The target is a GNAT family N-acetyltransferase from the Terrabacteria group.

Target sequence: MTGEGVVRADEVPEPVERSAARMRDQWPGFVLRGEVPARYRERAVRYFGEFALVVVDGGEAVADGRGVPLRWDGRPERLPAGYDGALAASVEGRERGEKADTLCVMSATVRGDRAGRGLAGVLLTALRERAAAAGLARVIVPVRPPTKAYSPRTDMAEFAERRRPDGLHPDPWIRTHQRLGAVVLGPALRSMVVTADVEHWERWTGMTFPVSGEYEVPGALDPVMIDRERDLGRYAETNVWMRHS

Starting binder sequence: SDDDFDVDPDDPDAVREFLREHGFEVFDPDDPDEVVFRPPKSKKYYKIVNFLLRHGVPIEVVQP

Predicted starting complex, target first:
């Protein structure tokens, strides 16, 4: 790490912010088109700038991450409903004046040409430090494991329990969290839910869905369900809850 | 499934070259035993990624 370090996204020069914004769009385009992000994401951005961090090196953004504060007492059965649930709980809790005690990491991205160089660890450690400085006792993440996309019909509960002989997960993103001390808590069912008519799904994916059925869409962790008779497509992604602290 | 490819999965340099030959963008990580790549958009290459995972290659996937 040369040149600069970890700063708030809202405190970087505009050229750096533009490069960071390009990294944030590395998820499949349809994943954030659900009703929950539509309702809450702009407010979360407005409210929680202290948990939106950029790693800057040589005047360029090389990693970007963000979290939202929420209330969770540490009991797994009380975890929010994945990504969407955490987003909603954070915004509504803030608006009710609820005291947060947990940071939920919502995204963490490393620029591709800097992958494999420890930047994810720098970023996640910085988010944990910001959580502690804000009095948040716990850090959780509804992880989207990238390698699940290559076998989207595999049950996530089974996938999340896989281990290499060394005890680490074969998925690199789960493994990155494990190396920082995080543990798997279990699947986050319907973590991100997207429903729209078939025309929107065809535009979002660049695919044609001529018949009803399950479709494997690139980047999706689960199949997309198409119903031509109702003109409806539904995607309900399961993630993996992990806990750092 | 169990598609086999003509590459030694225990040789990270051979794996990197094989990936480049198949349209993957390959990156240089700090740990030379790790293989870091961005896959092409084609679903045809899912078999290659699953082959690497099945053989225990320490991989990192960069999203497109």
């Amino acid at each position: 790490m040369t040149g600069e370090g970890v700063v708030r996204a809202d405190e970087v020069p505009e050229p750096v912010e533009r490069s960071a914004a390009r990294m944030r769009d590395q998820w499949p385009g349809f994943v954030l088109r659900g009703e929950v992000p539509a309702r809450y994401r702009e407010r979360a951005v407005r409210y929680f700038g202290e948990f939106a961090l950029v790693v800057v090196d040589g005047g360029e953004a090389v990693a970007d991450g963000r979290g939202v504060p929420l209330r969770w007492d540490g009991r797994p059965e009380r975890l929010p409903a994945g990504y969407d649930g955490a987003l909603a709980a954070s915004v509504e809790g803030r608006e009710r004046g609820e005291k947060a005690d947990t940071l939920c990491v919502m995204s963490a991205t490393v620029r591709g040409d800097r992958a494999g160089r420890g930047l994810a660890g720098v970023l996640l450690t910085a988010l944990r430090e910001r959580a502690a400085a804000a009095g948040l006792a716990r850090v959780i993440v509804p992880v989207r494991p990238p390698t699940k996309a290559y076998s989207p019909r595999t049950d996530m509960a089974e996938f999340a329990e896989r281990r290499r002989p060394d005890g680490l997960h074969p998925d690199p993103w789960i493994r990155t969290h494990q190396r920082l001390g995080a543990v798997v808590l279990g699947p986050a069912l319907r973590s991100m839910v997207v429903t729209a008519d078939v025309e929107h799904w065809e535009r979002w994916t660049g695919m044609t869905f001529p018949v009803s059925g399950e479709y494997e869409v690139p980047g999706a962790l689960d199949p997309v369900m198409i119903d031509r008779e109702r003109d409806l497509g539904r995607y309900a992604e399961t993630n993996v809850w992990m806990r750092h602290s | 499934s169990d598609d086999d490819f003509d590459v030694d999965p225990d040789d990270p340099d051979a794996v990197r070259e094989f990936l480049r030959e198949h349209g993957f963008e390959v990156f240089d990580p700090d740990d030379p035993d790790e293989v870091v790549f961005r896959p092409p958009k084609s679903k045809k290459y899912y078999k290659i990624v699953n082959f690497l995972l099945r053989h225990g290659v320490p991989i990192e996937v960069v999203q497109p």

Every structure and every shift in binding described here is a computed prediction, not a measurement.

## Design 1: position 29

Alanine in place of the binder's Pro29 is predicted to boost binding, and this design becomes the running best. The loop proline rests against the target's Gly116, whereas alanine only grazes Gly116 and Arg117. Elsewhere, binder Leu53 gains a contact while Phe27 and Glu60 lose theirs, so the contacts offer no clear explanation.

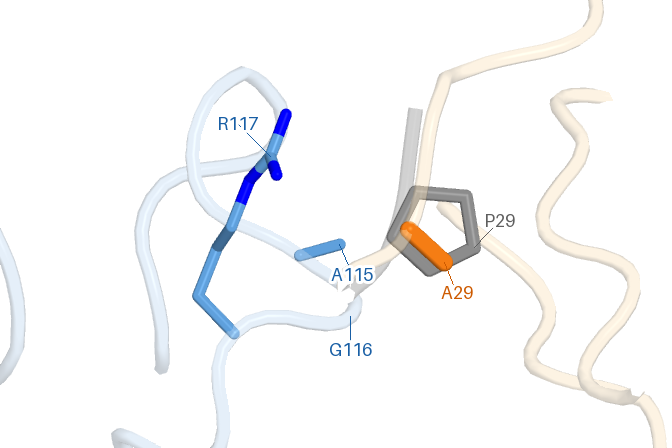
Alanine (orange) in place of Pro29 (gray), with the target's Ala115, Gly116 and Arg117 in blue. These views use one predicted model apiece and draw its polar contacts as dashes; the discussion ignores those that don't recur across predictions.

## Design 2: position 56

Asparagine in place of Gly56 is predicted to boost binding and is kept. Glycine in this loop hardly reaches the target's Arg164. Asparagine supplies a side chain that lies against it, which probably accounts for the gain.

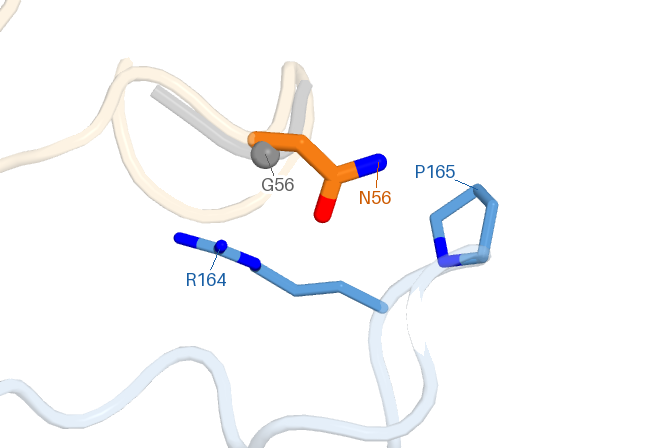
Asparagine in place of Gly56, near the target's Arg164 and Pro165.

## Design 3: position 36

With threonine in place of Val36, binding is predicted to diminish, so valine stays. On the first strand, valine skims the target's Ala115 and Gly116. Threonine sits more firmly against Ala115, and binder Ala29 settles onto target Gly116. The added contact does not explain the loss, though a hydroxyl may be costly to shield from water here.

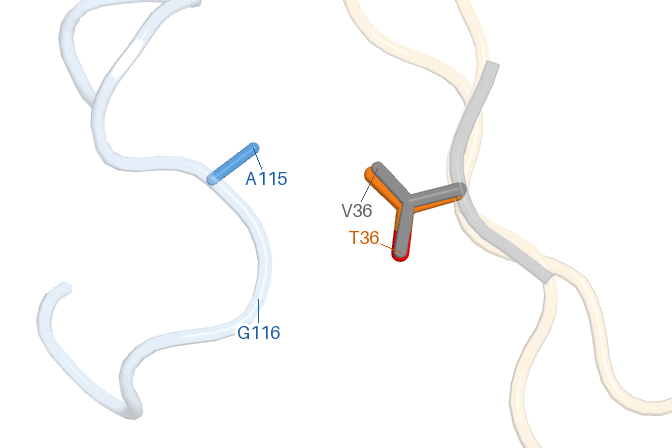
Threonine in place of Val36, with the target's Ala115 and Gly116.

## Design 4: positions 42 and 58

Alanine in place of Ser42 and asparagine in place of Pro58 are together predicted to boost binding, and both carry forward. Loop position 42 has no lasting target contact either way. Pro58, also in a loop, only brushes the target's Arg164 and Arg175, while asparagine hydrogen-bonds to Arg164. Binder Ile59 also gains contact with target Pro172. The new bond may help, but neither change is tested alone.

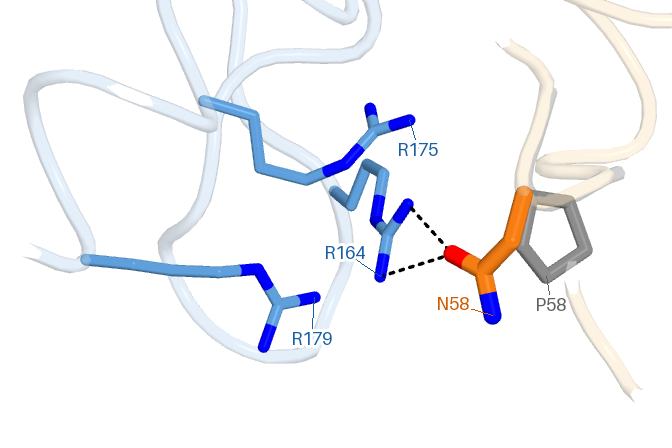
Asparagine in place of Pro58, with the target's Arg164, Arg175 and Arg179.

## Design 5: positions 34 and 50

Glutamine in place of Glu34, paired with serine in place of Asn50, is predicted to diminish binding, and neither is kept. Loop position 34 stays at the fringe of the target's Gly116. Asn50, on the binder's second helix, leans on target Tyr150 and hydrogen-bonds to its backbone; serine does neither. Binder Asn58 also loses its bond to target Arg164. Serine may be too short, although the two changes cannot be separated.

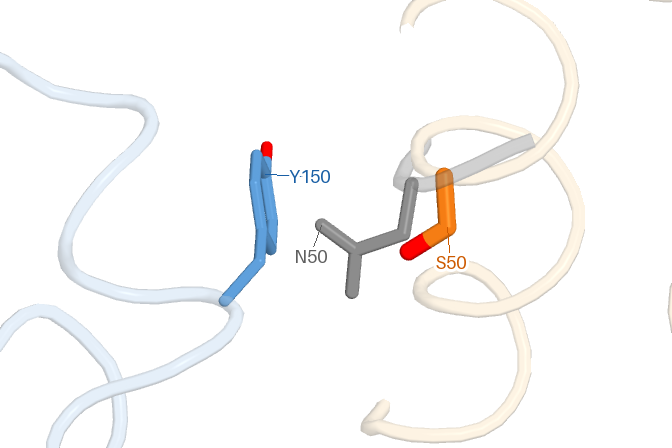
Serine in place of Asn50, beside the target's Tyr150.

## Design 6: positions 39 and 58

Tryptophan in place of Pro39 and tyrosine in place of Asn58 are predicted to diminish binding sharply, so the running best stands. The loop proline meets only the target's Tyr150, while tryptophan also covers Pro146 and Thr147. Tyrosine lies against target Arg164 and Arg175 without asparagine's hydrogen bond. Elsewhere in the binder, Asn56 and Val61 gain contacts as Val36, Asn50 and Glu60 lose some. Two bulky rings may shift how the binder sits.

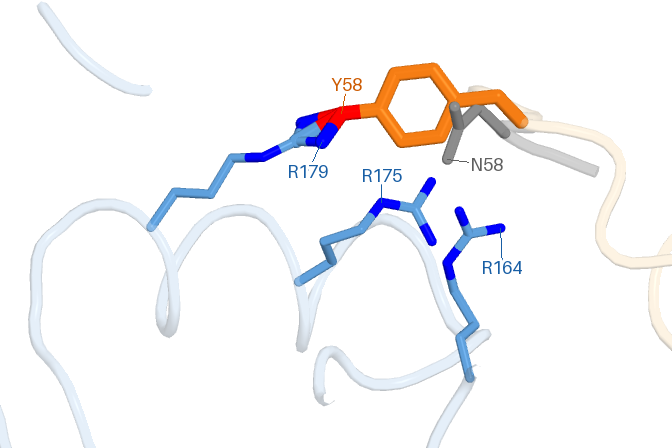
Tyrosine in place of Asn58, with the target's Arg164, Arg175 and Arg179.

## Design 7: position 60

Isoleucine in place of Glu60 leaves predicted binding about the same and is not adopted. On the second strand, Glu60 touches the target's Ala115 and hydrogen-bonds to the backbone of Gly116. Isoleucine makes only glancing contacts, which suggests that the bond adds little overall.

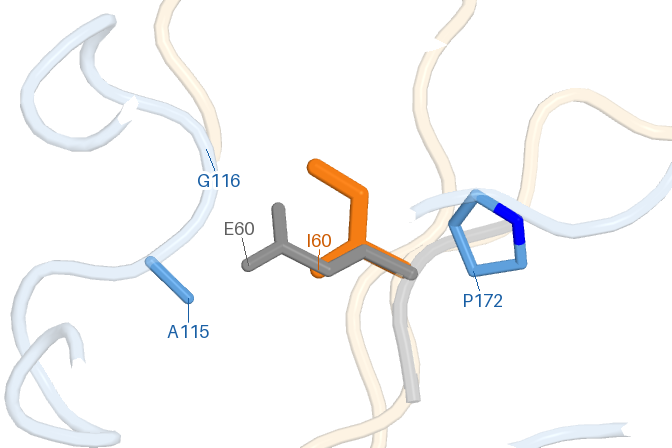
Isoleucine in place of Glu60, near the target's Ala115, Gly116 and Pro172.

## Design 8: position 39

Leucine in place of Pro39 is predicted to boost binding, giving a new running best. Leucine keeps the contact with the target's Tyr150 and adds Pro146. Binder Pro40 now rests on that tyrosine and bonds to it through its own backbone, and binder Val61 reaches target Pro146, although the bond from Asn58 to target Arg164 disappears. Leucine plausibly suits this nonpolar patch, and removing a proline may let the loop settle closer.

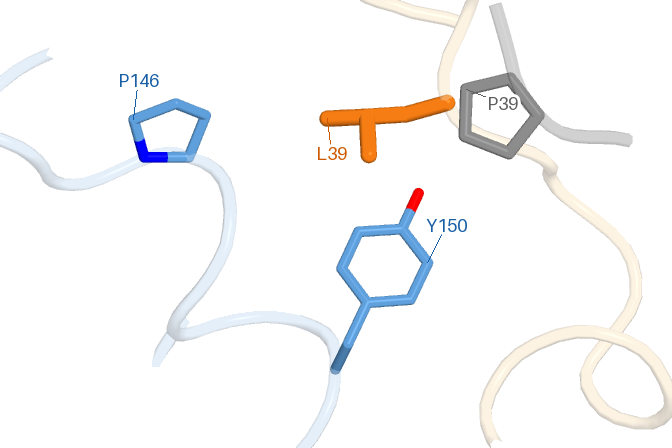
Leucine in place of Pro39, with the target's Pro146 and Tyr150.

## Design 9: positions 39 and 50

With proline in place of Leu39 and glutamate in place of Asn50, binding is predicted to diminish greatly. Both changes are dropped. Each new residue scarcely reaches the target's Tyr150, binder Pro40 lets go of it, and binder Lys43 loses a hydrogen bond to target Glu216, though Asn58 regains its bond. Undoing the leucine probably explains part of the loss. Charged glutamate also cannot donate the hydrogen bond that asparagine offers the target's backbone.

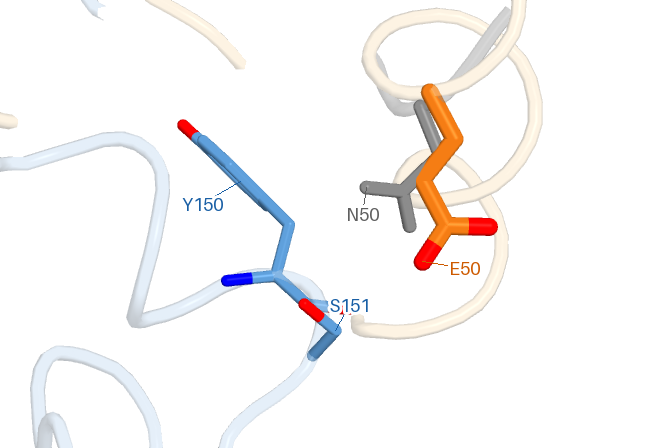
Glutamate in place of Asn50, near the target's Tyr150 and Ser151.

## Design 10: position 50

Phenylalanine in place of Asn50 is predicted to diminish binding and is set aside. The ring still touches the target's Tyr150 but cannot hydrogen-bond to its backbone. Binder Pro40 and Lys43 also lose contacts, while Phe27 gains one. Nonpolar contact alone seems a poor substitute for the amide.

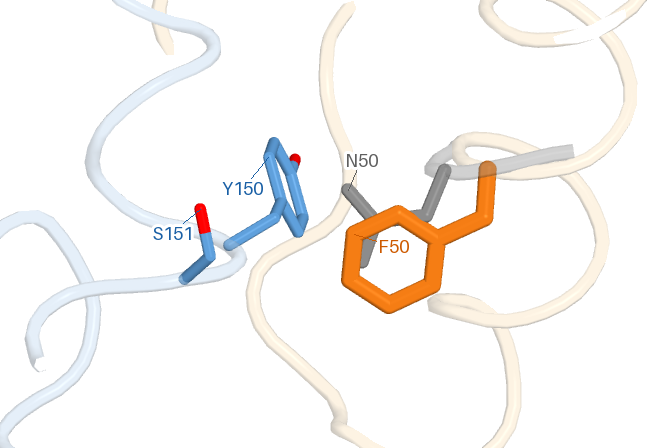
Phenylalanine in place of Asn50, with the target's Tyr150 and Ser151.

## Design 11: position 46

Putting arginine in place of Tyr46 is predicted to diminish binding, so tyrosine remains. From the second helix, both side chains lie against the target's Tyr150, and arginine adds a salt bridge to Glu216. However, binder Asn50 no longer nestles against target Tyr150. A salt bridge competes with water and may not repay the loss of an aromatic ring.

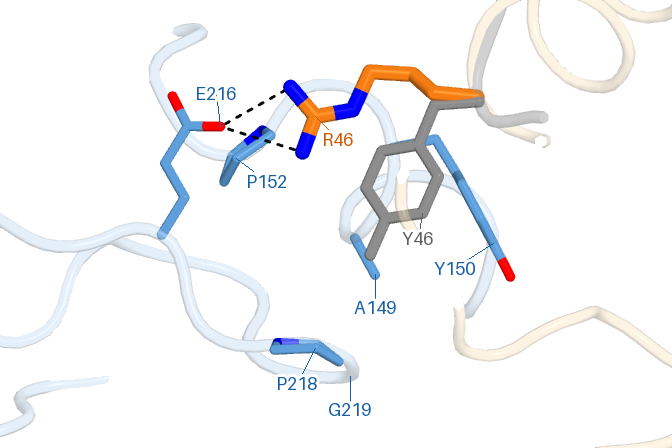
Arginine in place of Tyr46, with target residues including Tyr150 and Glu216.

## Design 12: position 36

Tyrosine in place of Val36 makes little difference to predicted binding, and valine is retained. Tyrosine keeps valine's contact with the target's Ala115 and adds hydrogen bonds to the backbones of Gly112 and Ala115. In the binder, Asn58 recovers its bond, but Asp30 loses a backbone bond and Val61 a contact. The gains and losses may cancel.

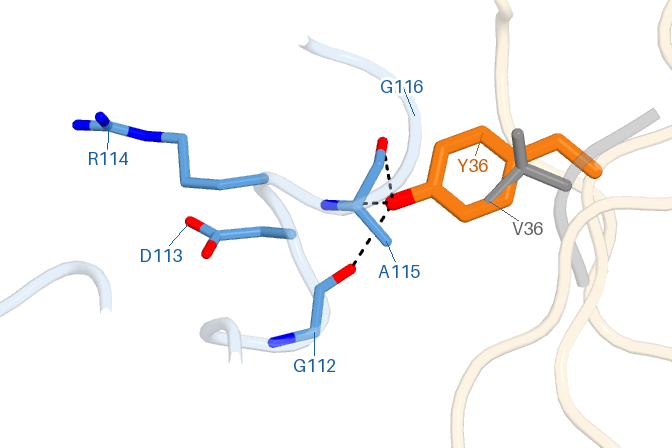
Tyrosine in place of Val36, alongside target residues Gly112 to Gly116.

## Design 13: position 46

Leucine in place of Tyr46 is predicted to diminish binding steeply and is discarded. Leucine still meets the target's Tyr150, and binder Lys43 gains a salt bridge to target Glu216, but the binder's Asn50 again loses its close fit against that tyrosine. A branched side chain may fit less well than a flat ring, though the contacts do not explain so large a drop.

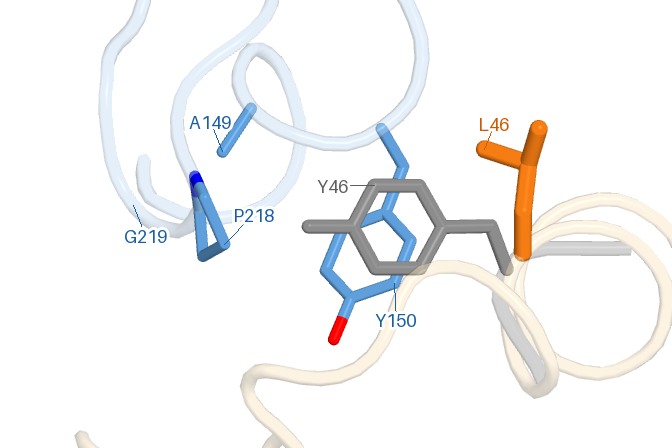
Leucine in place of Tyr46, with the target's Ala149, Tyr150, Pro218 and Gly219.

## Design 14: position 59

With tryptophan in place of Ile59, binding is predicted to diminish greatly, so isoleucine stays. Both residues on this second-strand site touch the target's Pro172 and bond to Arg175 through their backbone. Tryptophan also reaches target Thr147, but binder Asn50 and Val61 each lose a contact. The large double ring may push its neighbours off the surface.

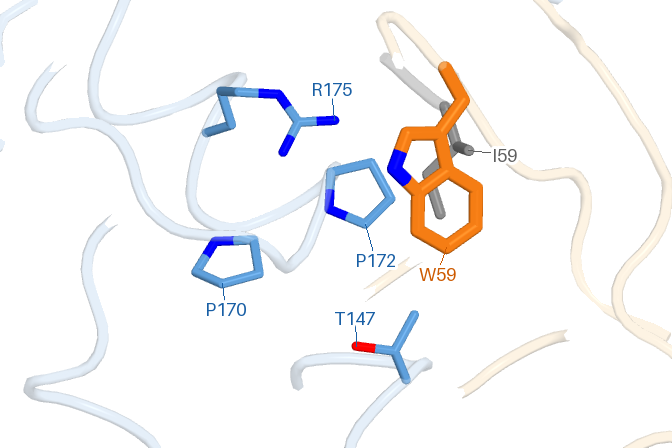
Tryptophan in place of Ile59, among the target's Thr147, Pro170, Pro172 and Arg175.

## Design 15: position 30

Glycine in place of Asp30 leaves predicted binding essentially level and is not carried forward. This loop position keeps its backbone-to-backbone hydrogen bond with the target's Gly116 but gives up aspartate's contact and salt bridge with Arg117. The charge pair appears dispensable.

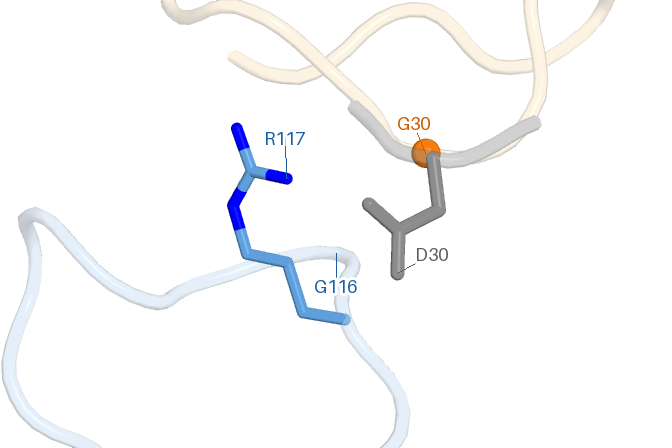
Glycine in place of Asp30, beside the target's Gly116 and Arg117.

## Design 16: position 30

With asparagine in place of Asp30, predicted binding holds roughly steady, and the running best is unchanged. Asparagine still lies against the target's Arg117, with a hydrogen bond replacing the salt bridge, while the backbone bond to Gly116 is lost. That bond does not seem essential either.

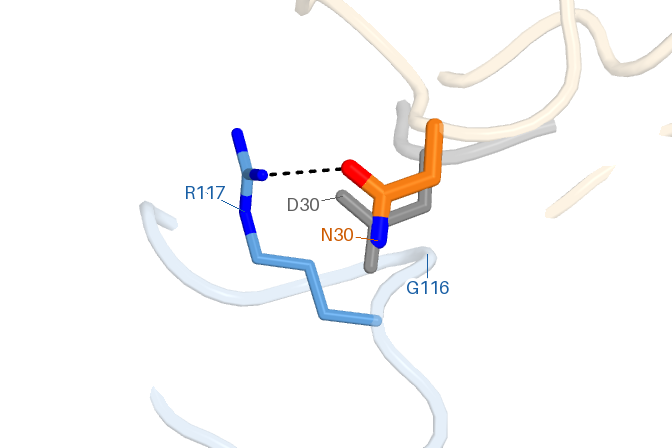
Asparagine in place of Asp30, with the target's Gly116 and Arg117.

## Design 17: position 59

Phenylalanine in place of Ile59 is predicted to leave binding much as it is, and is not taken up. It preserves isoleucine's contacts with the target's Pro172 and Arg175 and adds Thr147. Unlike tryptophan, it costs no contacts elsewhere, suggesting room for a single ring but no reward for it.

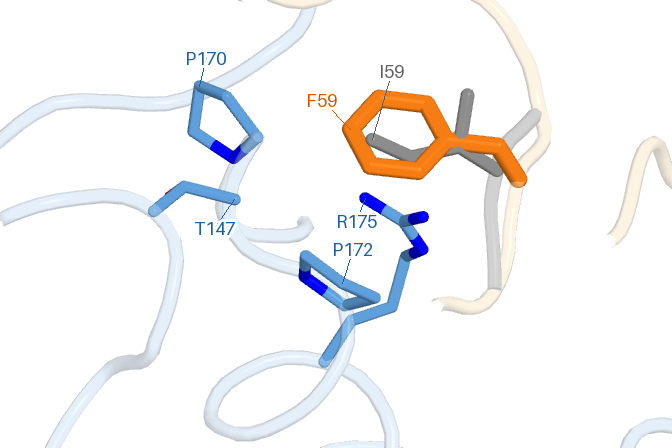
Phenylalanine in place of Ile59, among the target's Thr147, Pro170, Pro172 and Arg175.

## Design 18: position 46

Valine in place of Tyr46 is predicted to diminish binding, so tyrosine is kept. Valine still touches the target's Tyr150, but binder Pro40 no longer rests on that ring and binder Lys43 parts from target Glu216. The smaller side chain may support its neighbours less well, and valine is generally less suited to helices.

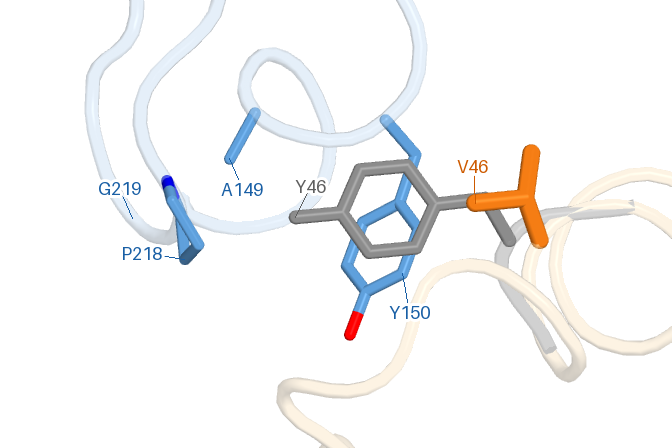
Valine in place of Tyr46, with the target's Ala149, Tyr150, Pro218 and Gly219.

## The overall best

Design 8 is the best overall and is predicted to bind far better than the starting binder. It carries alanine in place of Pro29, leucine in place of Pro39, alanine in place of Ser42, and asparagine in place of both Gly56 and Pro58. Its interface is modelled with confidence.

Final binder sequence: SDDDFDVDPDDPDAVREFLREHGFEVFDADDPDEVVFRLPKAKKYYKIVNFLLRHNVNIEVVQP

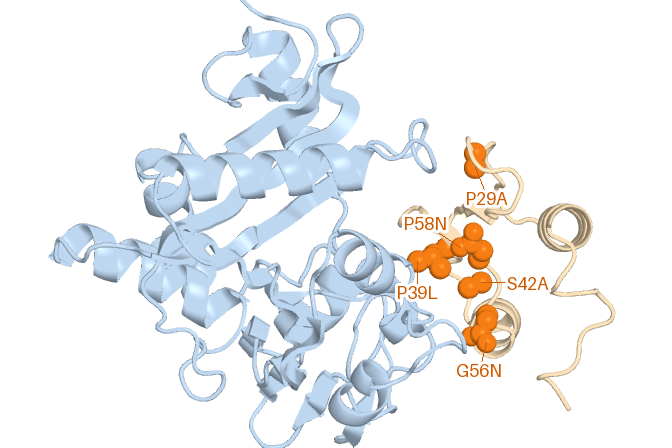
The whole final complex, with the target pale blue, the binder pale orange and the side chains that differ from the start as orange spheres.

## What this target wants

The predictions favor a binder that surrounds the target's Tyr150, here using Leu39, Pro40, Tyr46, Val49 and Asn50. Binder position 39 does better with leucine than proline, probably because its nonpolar side chain also reaches target Pro146. Position 46 favors aromatic tyrosine over arginine, leucine and valine. Position 50 favors asparagine, whose amide can hydrogen-bond to the target's backbone.

Nearby, binder position 59 suits a moderately large nonpolar side chain, isoleucine or phenylalanine, against target Pro172, and position 56 benefits from an asparagine that reaches target Arg164. Along the target's loop from Gly112 to Arg117, preferences are looser. Binder positions 30 and 60 tolerate losing their charge, position 29 favors alanine over proline, and position 36 accepts valine or tyrosine but fares worse with threonine.

The predictions argue against tryptophan at binder position 59, against large rings at 39 and 58 together, and against trading the fit around the target's Tyr150 for an extra salt bridge.